A binder for this site on the phosphatidylethanolamine-binding protein of Euechinoidea faces a mixed chemical problem. The surface is largely loops, where hydrophobic side chains lie among charges and exposed backbone groups, and any polar group that gets buried needs a partner to replace the water it loses.

Target sequence: MECYSEHEIVPHVLDAPPPAILKVEWNDDVKCMLGNELTPTQVQKQPSVLEWETEEDALYTILFTDPDSPTRTDPNRVEVVHWLVFNIPGCDVSKGLVHAAYIESGPREGSGFHRYVYLVYKQSQPITPNDSYRPRSPERRKPWNTRKFVEEYGLGAPIAGNFYIAQFDNYVTQFRAEMMAAGSK

Starting minibinder, 71 residues: QAELSEEEKREQIQNLARNYAFLMKLEAKRNGGKMPELGSPAFWAAYKALRERFPGQEAEFQEELDKALRQ

Backbone model:
Amino acid sequence: MECYSEHEIVPHVLDAPPPAILKVEWNDDVKCMLGNELTPTQVQKQPSVLEWETEEDALYTILFTDPDSPTRTDPNRVEVVHWLVFNIPGCDVSKGLVHAAYIESGPREGSGFHRYVYLVYKQSQPITPNDSYRPRSPERRKPWNTRKFVEEYGLGAPIAGNFYIAQFDNYVTQFRAEMMAAGSK
Amino acid sequence: QAELSEEEKREQIQNLARNYAFLMKLEAKRNGGKMPELGSPAFWAAYKALRERFPGQEAEFQEELDKALRQ
């Protein structure tokens, strides 16, 4: 709870801390722990475990964002959306409607630590996206605005969340080369 | 902009169809087991999204939807 304020996710991205901890884990005991340091190498794949408390027949949205482009300290920093999945039944993310394909943490060399934030929202109804699907490409990933997104879809406050911080490591070099080959920038 | 490969397009059509089949089954569960008609607002929203992104792929979408509904 205090971790969101200490890392300034409240108030930069959220009005209040999520009331529950989203379980976010990778292989080999790599876990989000409310602001711990992880490396891009450790988190290069989608999390293998994503769990939160669900209600019968409810649908959920998961959002994964980095609010620190180009750097955490830049007063004009913007968010980058890394993953967005609508209409998730229970915790079965694989059955959700992917609207932004997963792009792993890839902070630029020299940009310092970025915050990487996972948020889960309970939907009041099924969602039909208002804009085009975002493939695995750097295009249309920034500027993102979580508050505006939440208002547009009537999602309210997140029910669960977690986050880690990460900075450049050697994996990012290959990742960025692949992203440049796939997209234009 | 990046264009999707034919395989990526197929994957996205499958993802859309499977998610919509699930939503239709959920609505049916809430409505005494009666499947919603294909003219429902939810179906037309999905169909509109398909047509905007993948014109001419309606038959594949319908095939995947029918398959998912029968499972």

All structures and binding outcomes here are computational estimates, and none has been measured. Each variant is compared with the reference, the best design up to that point.

Q: Binder E52, in helix 2, has no lasting contact with the target. What does E52L do?

A: The modelled interface improves, and this variant becomes the reference. L52 lies against target N130 and forms a backbone hydrogen bond with S132. Binder Y20 gains a hydrogen bond to the target backbone at I127, while binder R53 gains one at V98 and meets target Y133. Leucine probably helps helix 2 settle against the loop.

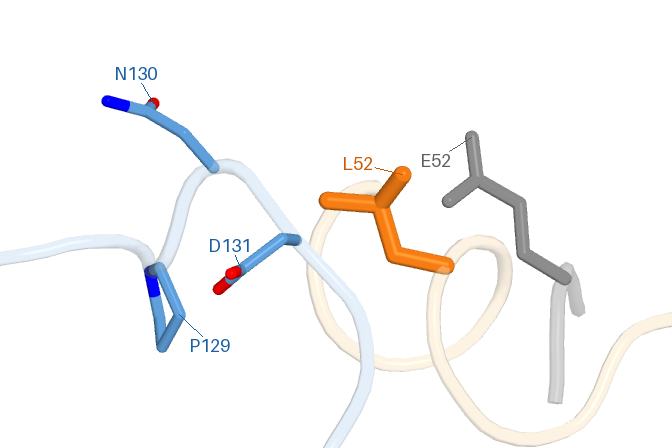
E52L beside target P129, N130 and D131, with the old side chain gray, the new one orange and target residues blue. Only one of the repeated predictions is pictured each time, with dashes for its possible hydrogen bonds; the discussion ignores those that don't recur across predictions.

Q: Binder K29, in helix 1, forms salt bridges with target E56 and D57. How does K29L fare?

A: It ranks far worse. No reliable binding arrangement emerges, so the new contacts are unknown. Removing a positive partner for these acidic residues is a plausible cause.

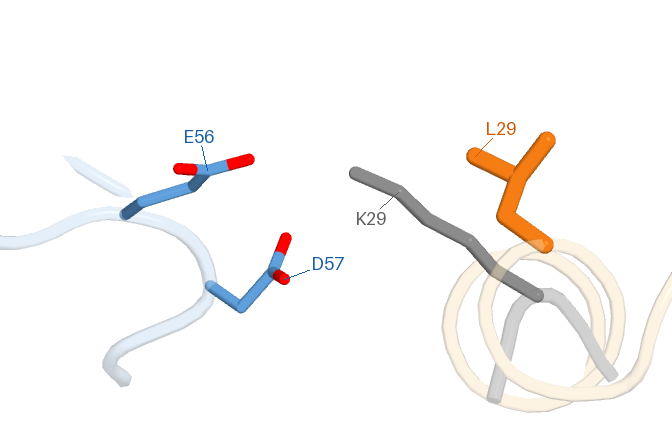
K29L with target E56 and D57.

Q: Binder L26, in helix 1, rests against target D57 and L59. What follows from L26R?

A: The mutation is predicted to stabilize the complex and joins E52L in the reference. R26 still contacts L59, and adds a salt bridge to D57 and a hydrogen bond to its backbone. Binder R30 trades its bond to that backbone for a D57 salt bridge, while binder K29 loses its salt bridges. Arginine seems to suit both the acid and its hydrophobic neighbor.

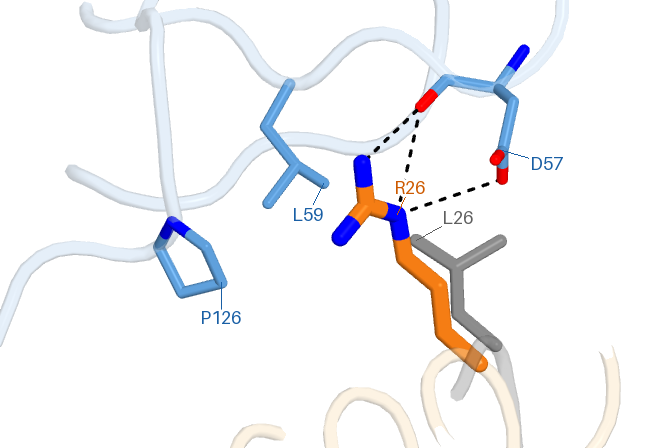
L26R with target D57, L59 and P126.

Q: Binder K48, in helix 2, only grazes target T128 and N130. How does K48W compare?

A: It ranks worse. Tryptophan finds no stable partner, and although binder A45 gains contact with T128, binder L52 loses target N130 and S132. The bulky ring may disturb the fit nearby.

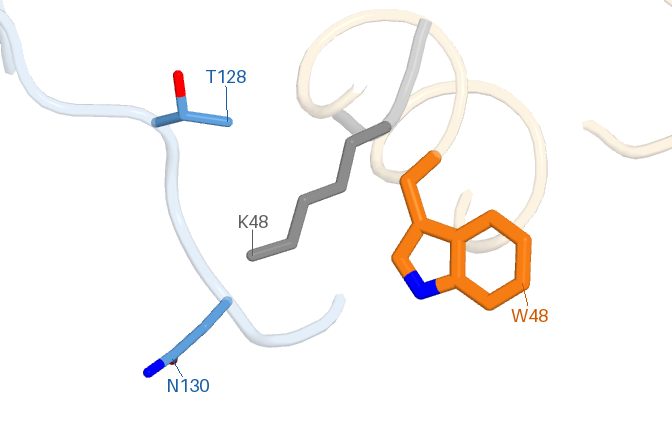
K48W with target T128 and N130.

Q: Binder L52 touches target N130 and shares a backbone hydrogen bond with S132. What happens with L52R?

A: The modelled interface deteriorates. Arginine makes no persistent contact, and binder L23 parts from target N87. Since glutamate also goes unpartnered here, the position appears to prefer a nonpolar side chain to either charge.

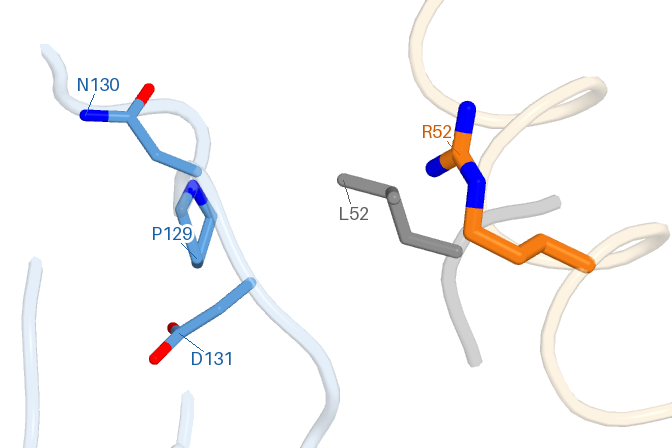
L52R with target P129, N130 and D131.

Q: Binder R53, in helix 2, hydrogen-bonds to the backbone of target V98 and leans on Y133. What does R53K do?

A: It is predicted to impair binding severely. Lysine keeps the Y133 contact but drops the hydrogen bond, and binder Y20 and L52 lose contacts with the target loop. Positive charge alone is apparently insufficient.

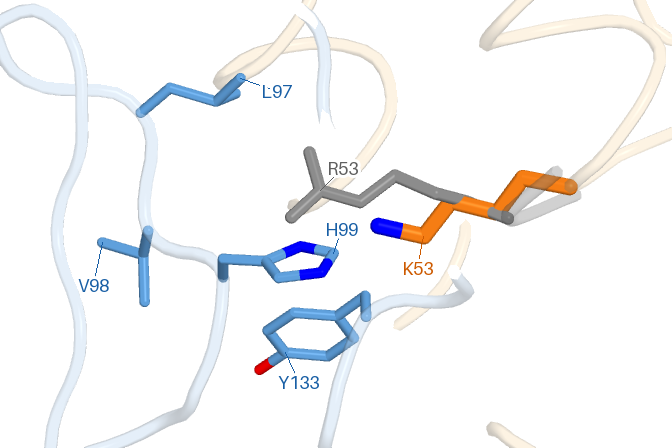
R53K with target L97, V98, H99 and Y133.

Q: Binder F22, in helix 1, covers target L59 and P89. Where does F22V rank?

A: Far worse than the reference. The binder can no longer be placed with confidence. Valine is probably too short to span this hydrophobic patch, and it is also less suited to a helix.

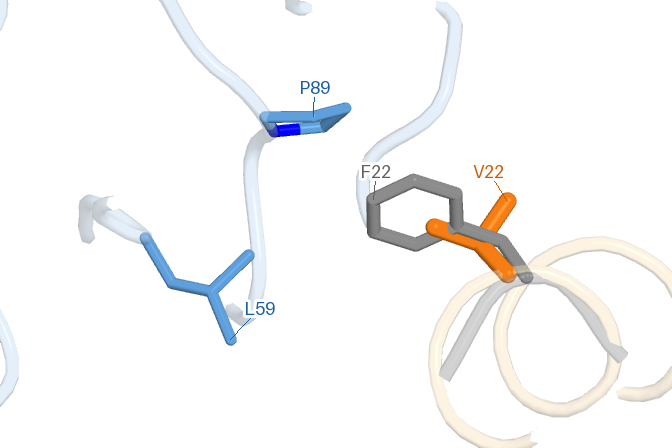
F22V, laid onto the earlier design's pose, with target L59 and P89.

Q: Binder R26 pairs with the charge and backbone of target D57 and touches L59. What is the effect of R26Q?

A: It is predicted to destabilize the complex. Glutamine retains the backbone hydrogen bond and lies against D57, but the salt bridge and L59 contact disappear. Binder K29 replaces R30 in pairing with D57, which apparently does not compensate.

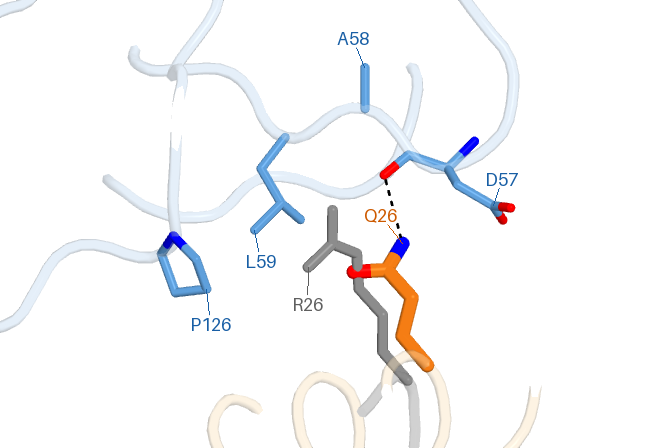
R26Q with target D57, A58, L59 and P126.

Q: In the reference, binder E8 in helix 1 hydrogen-bonds to target Y133. How does E8Q fare?

A: This variant ranks worse. Glutamine holds no regular contact, and binder L52 slips off target N130. A carboxylate may be the better acceptor for the tyrosine hydroxyl.

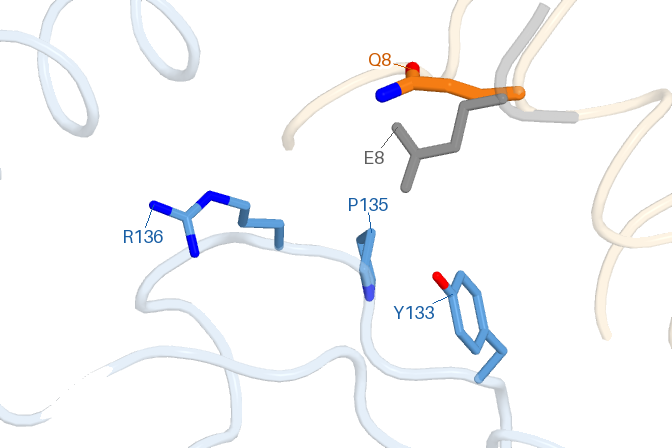
E8Q with target Y133, P135 and R136.

Q: Binder R26 spans target D57 and L59. What happens with R26K, which keeps the charge?

A: The modelled interface deteriorates sharply. Lysine touches D57 and bonds to its backbone, but forms no salt bridge. It misses L59, as binder F22 now does, and binder L23 loses target N87. Arginine's reach and flat guanidinium group seem to matter beyond charge.

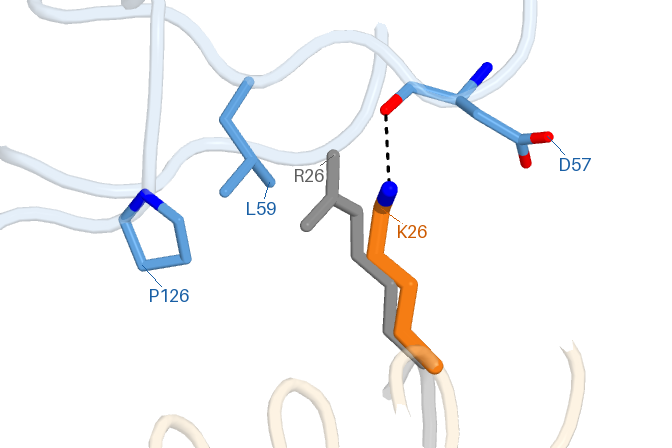
R26K with target D57, L59 and P126.

Q: Binder A49, in helix 2, lightly brushes target T128 and P129. What does A49L bring?

A: A large predicted impairment of binding. With no dependable model of the complex, contacts cannot explain the result, though leucine may simply lack room against the loop.

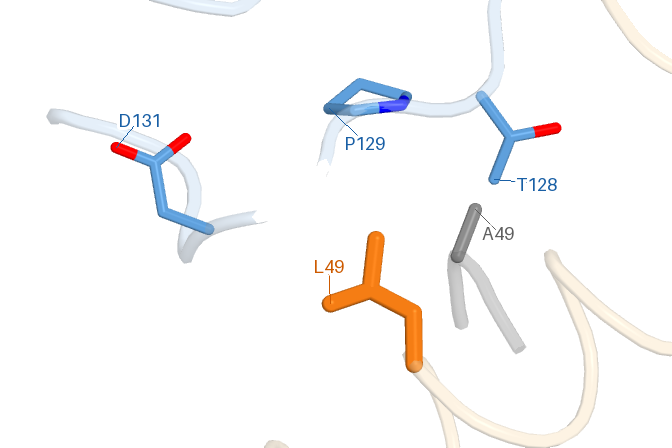
A49L with target T128, P129 and D131.

Q: Binder E8 has target Y133 as its hydrogen-bond partner. How does the charge reversal E8K compare?

A: It ranks far worse, and the binder's placement becomes uncertain. Lysine cannot accept a hydrogen bond and might be repelled by nearby target R136, which would fit a larger penalty than glutamine's.

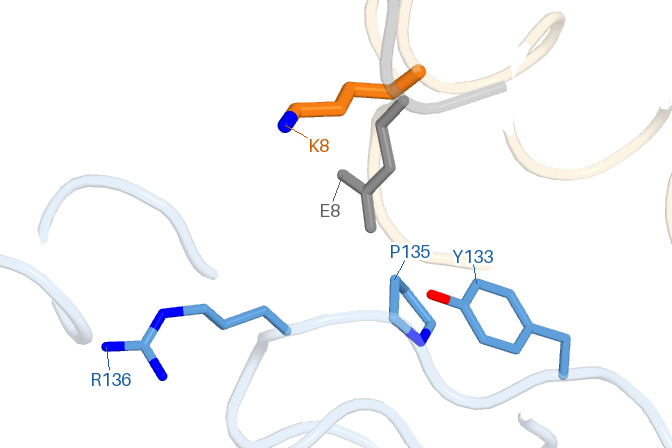
E8K with target Y133, P135 and R136.

Q: Binder R26 makes polar contacts with target D57 and lies along L59. What follows from R26N?

A: The complex is predicted to be greatly destabilized. Asparagine has no sustained contact, binder F22 loses L59, and binder R30 loses its salt bridge. This amide is probably too short to reach even the backbone that glutamine finds.

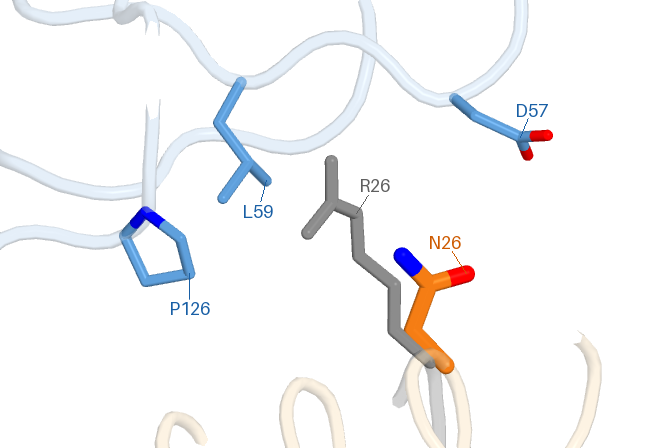
R26N with target D57, L59 and P126.

Q: Binder R30, in helix 1, forms a salt bridge with target D57. What does R30K do?

A: The ranking is essentially unchanged, and the reference keeps R30. Lysine makes the same salt bridge, suggesting that either positive side chain serves here.

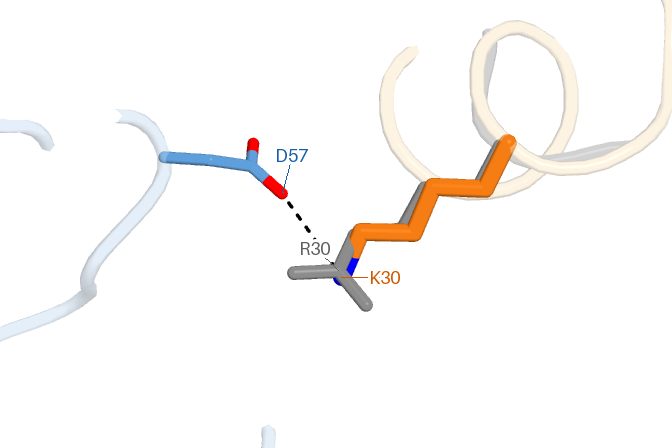
R30K with target D57.

Q: Binder R53 contacts target Y133 and bonds to the V98 backbone. How does R53Y fare?

A: The modelled interface improves greatly, and the mutation enters the reference. Tyrosine preserves the V98 bond, adds a hydrogen bond to target H99, and nestles among H99, P129, S132 and Y133. Binder L52 gains contact with target D131 but loses its S132 bond, and binder Q12 loses its bond to Y133. The ring likely outweighs these losses by filling the recess while positioning its hydroxyl.

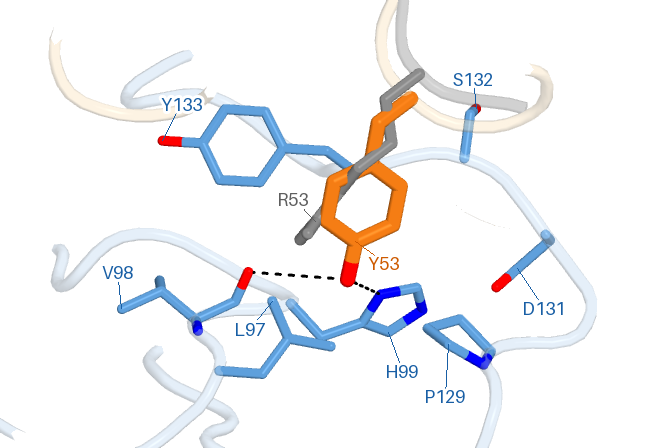
R53Y with target L97, V98, H99, P129, D131, S132 and Y133.

Q: Binder N19, in helix 1, hydrogen-bonds to the side chain of target N87 and the backbones of N87 and K95, and touches L97. What is the effect of N19Q?

A: It is predicted to impair binding. Glutamine keeps the K95 bond and L97 contact but merely rests against N87. Binder N15 and Y20 also lose their bonds to the target backbone, so the extra length probably pushes the polar network out of register.

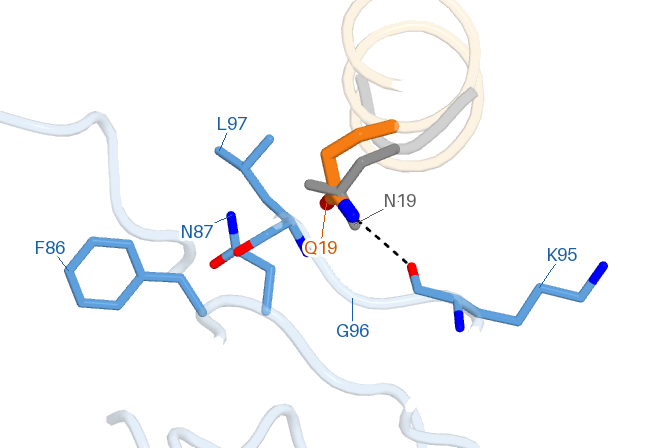
N19Q with target F86, N87, K95, G96 and L97.

The best design overall carries E52L, L26R and R53Y. It ranks far better than the start, and its interface is predicted with confidence.

Final sequence: QAELSEEEKREQIQNLARNYAFLMKREAKRNGGKMPELGSPAFWAAYKALRLYFPGQEAEFQEELDKALRQ

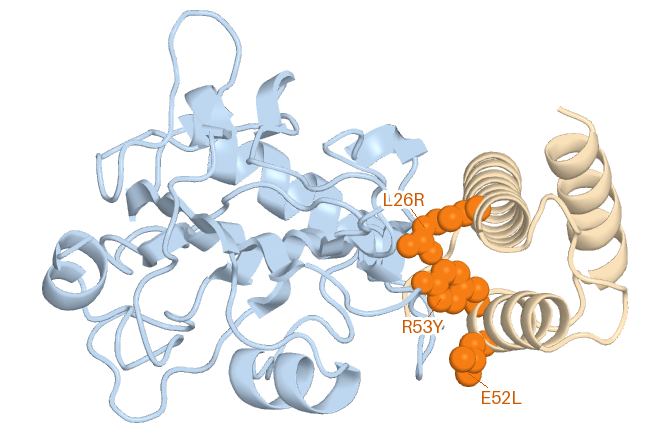
The final complex, with the target pale blue, the binder pale orange and side chains that differ from the start as orange spheres.

On binder helix 1, the predictions favor arginine at 26 for target D57 and L59, either arginine or lysine at 30, and a large hydrophobic ring at 22 over target L59 and P89. Binder N15 and N19 supply hydrogen bonds to exposed target backbone. Glutamate is preferred at 8, although its bond to target Y133 is not among the final contacts. On helix 2, the predictions favor leucine at 52 against target N130 and D131, and especially tyrosine at 53 between target H99 and Y133.

They argue against added bulk at binder positions 48 and 49, charge at 52, lysine at 53, a longer amide at 19 and shorter side chains at 22 or 26. Leucine at 29 is also disfavored, at least before R26 is present to pair with target D57.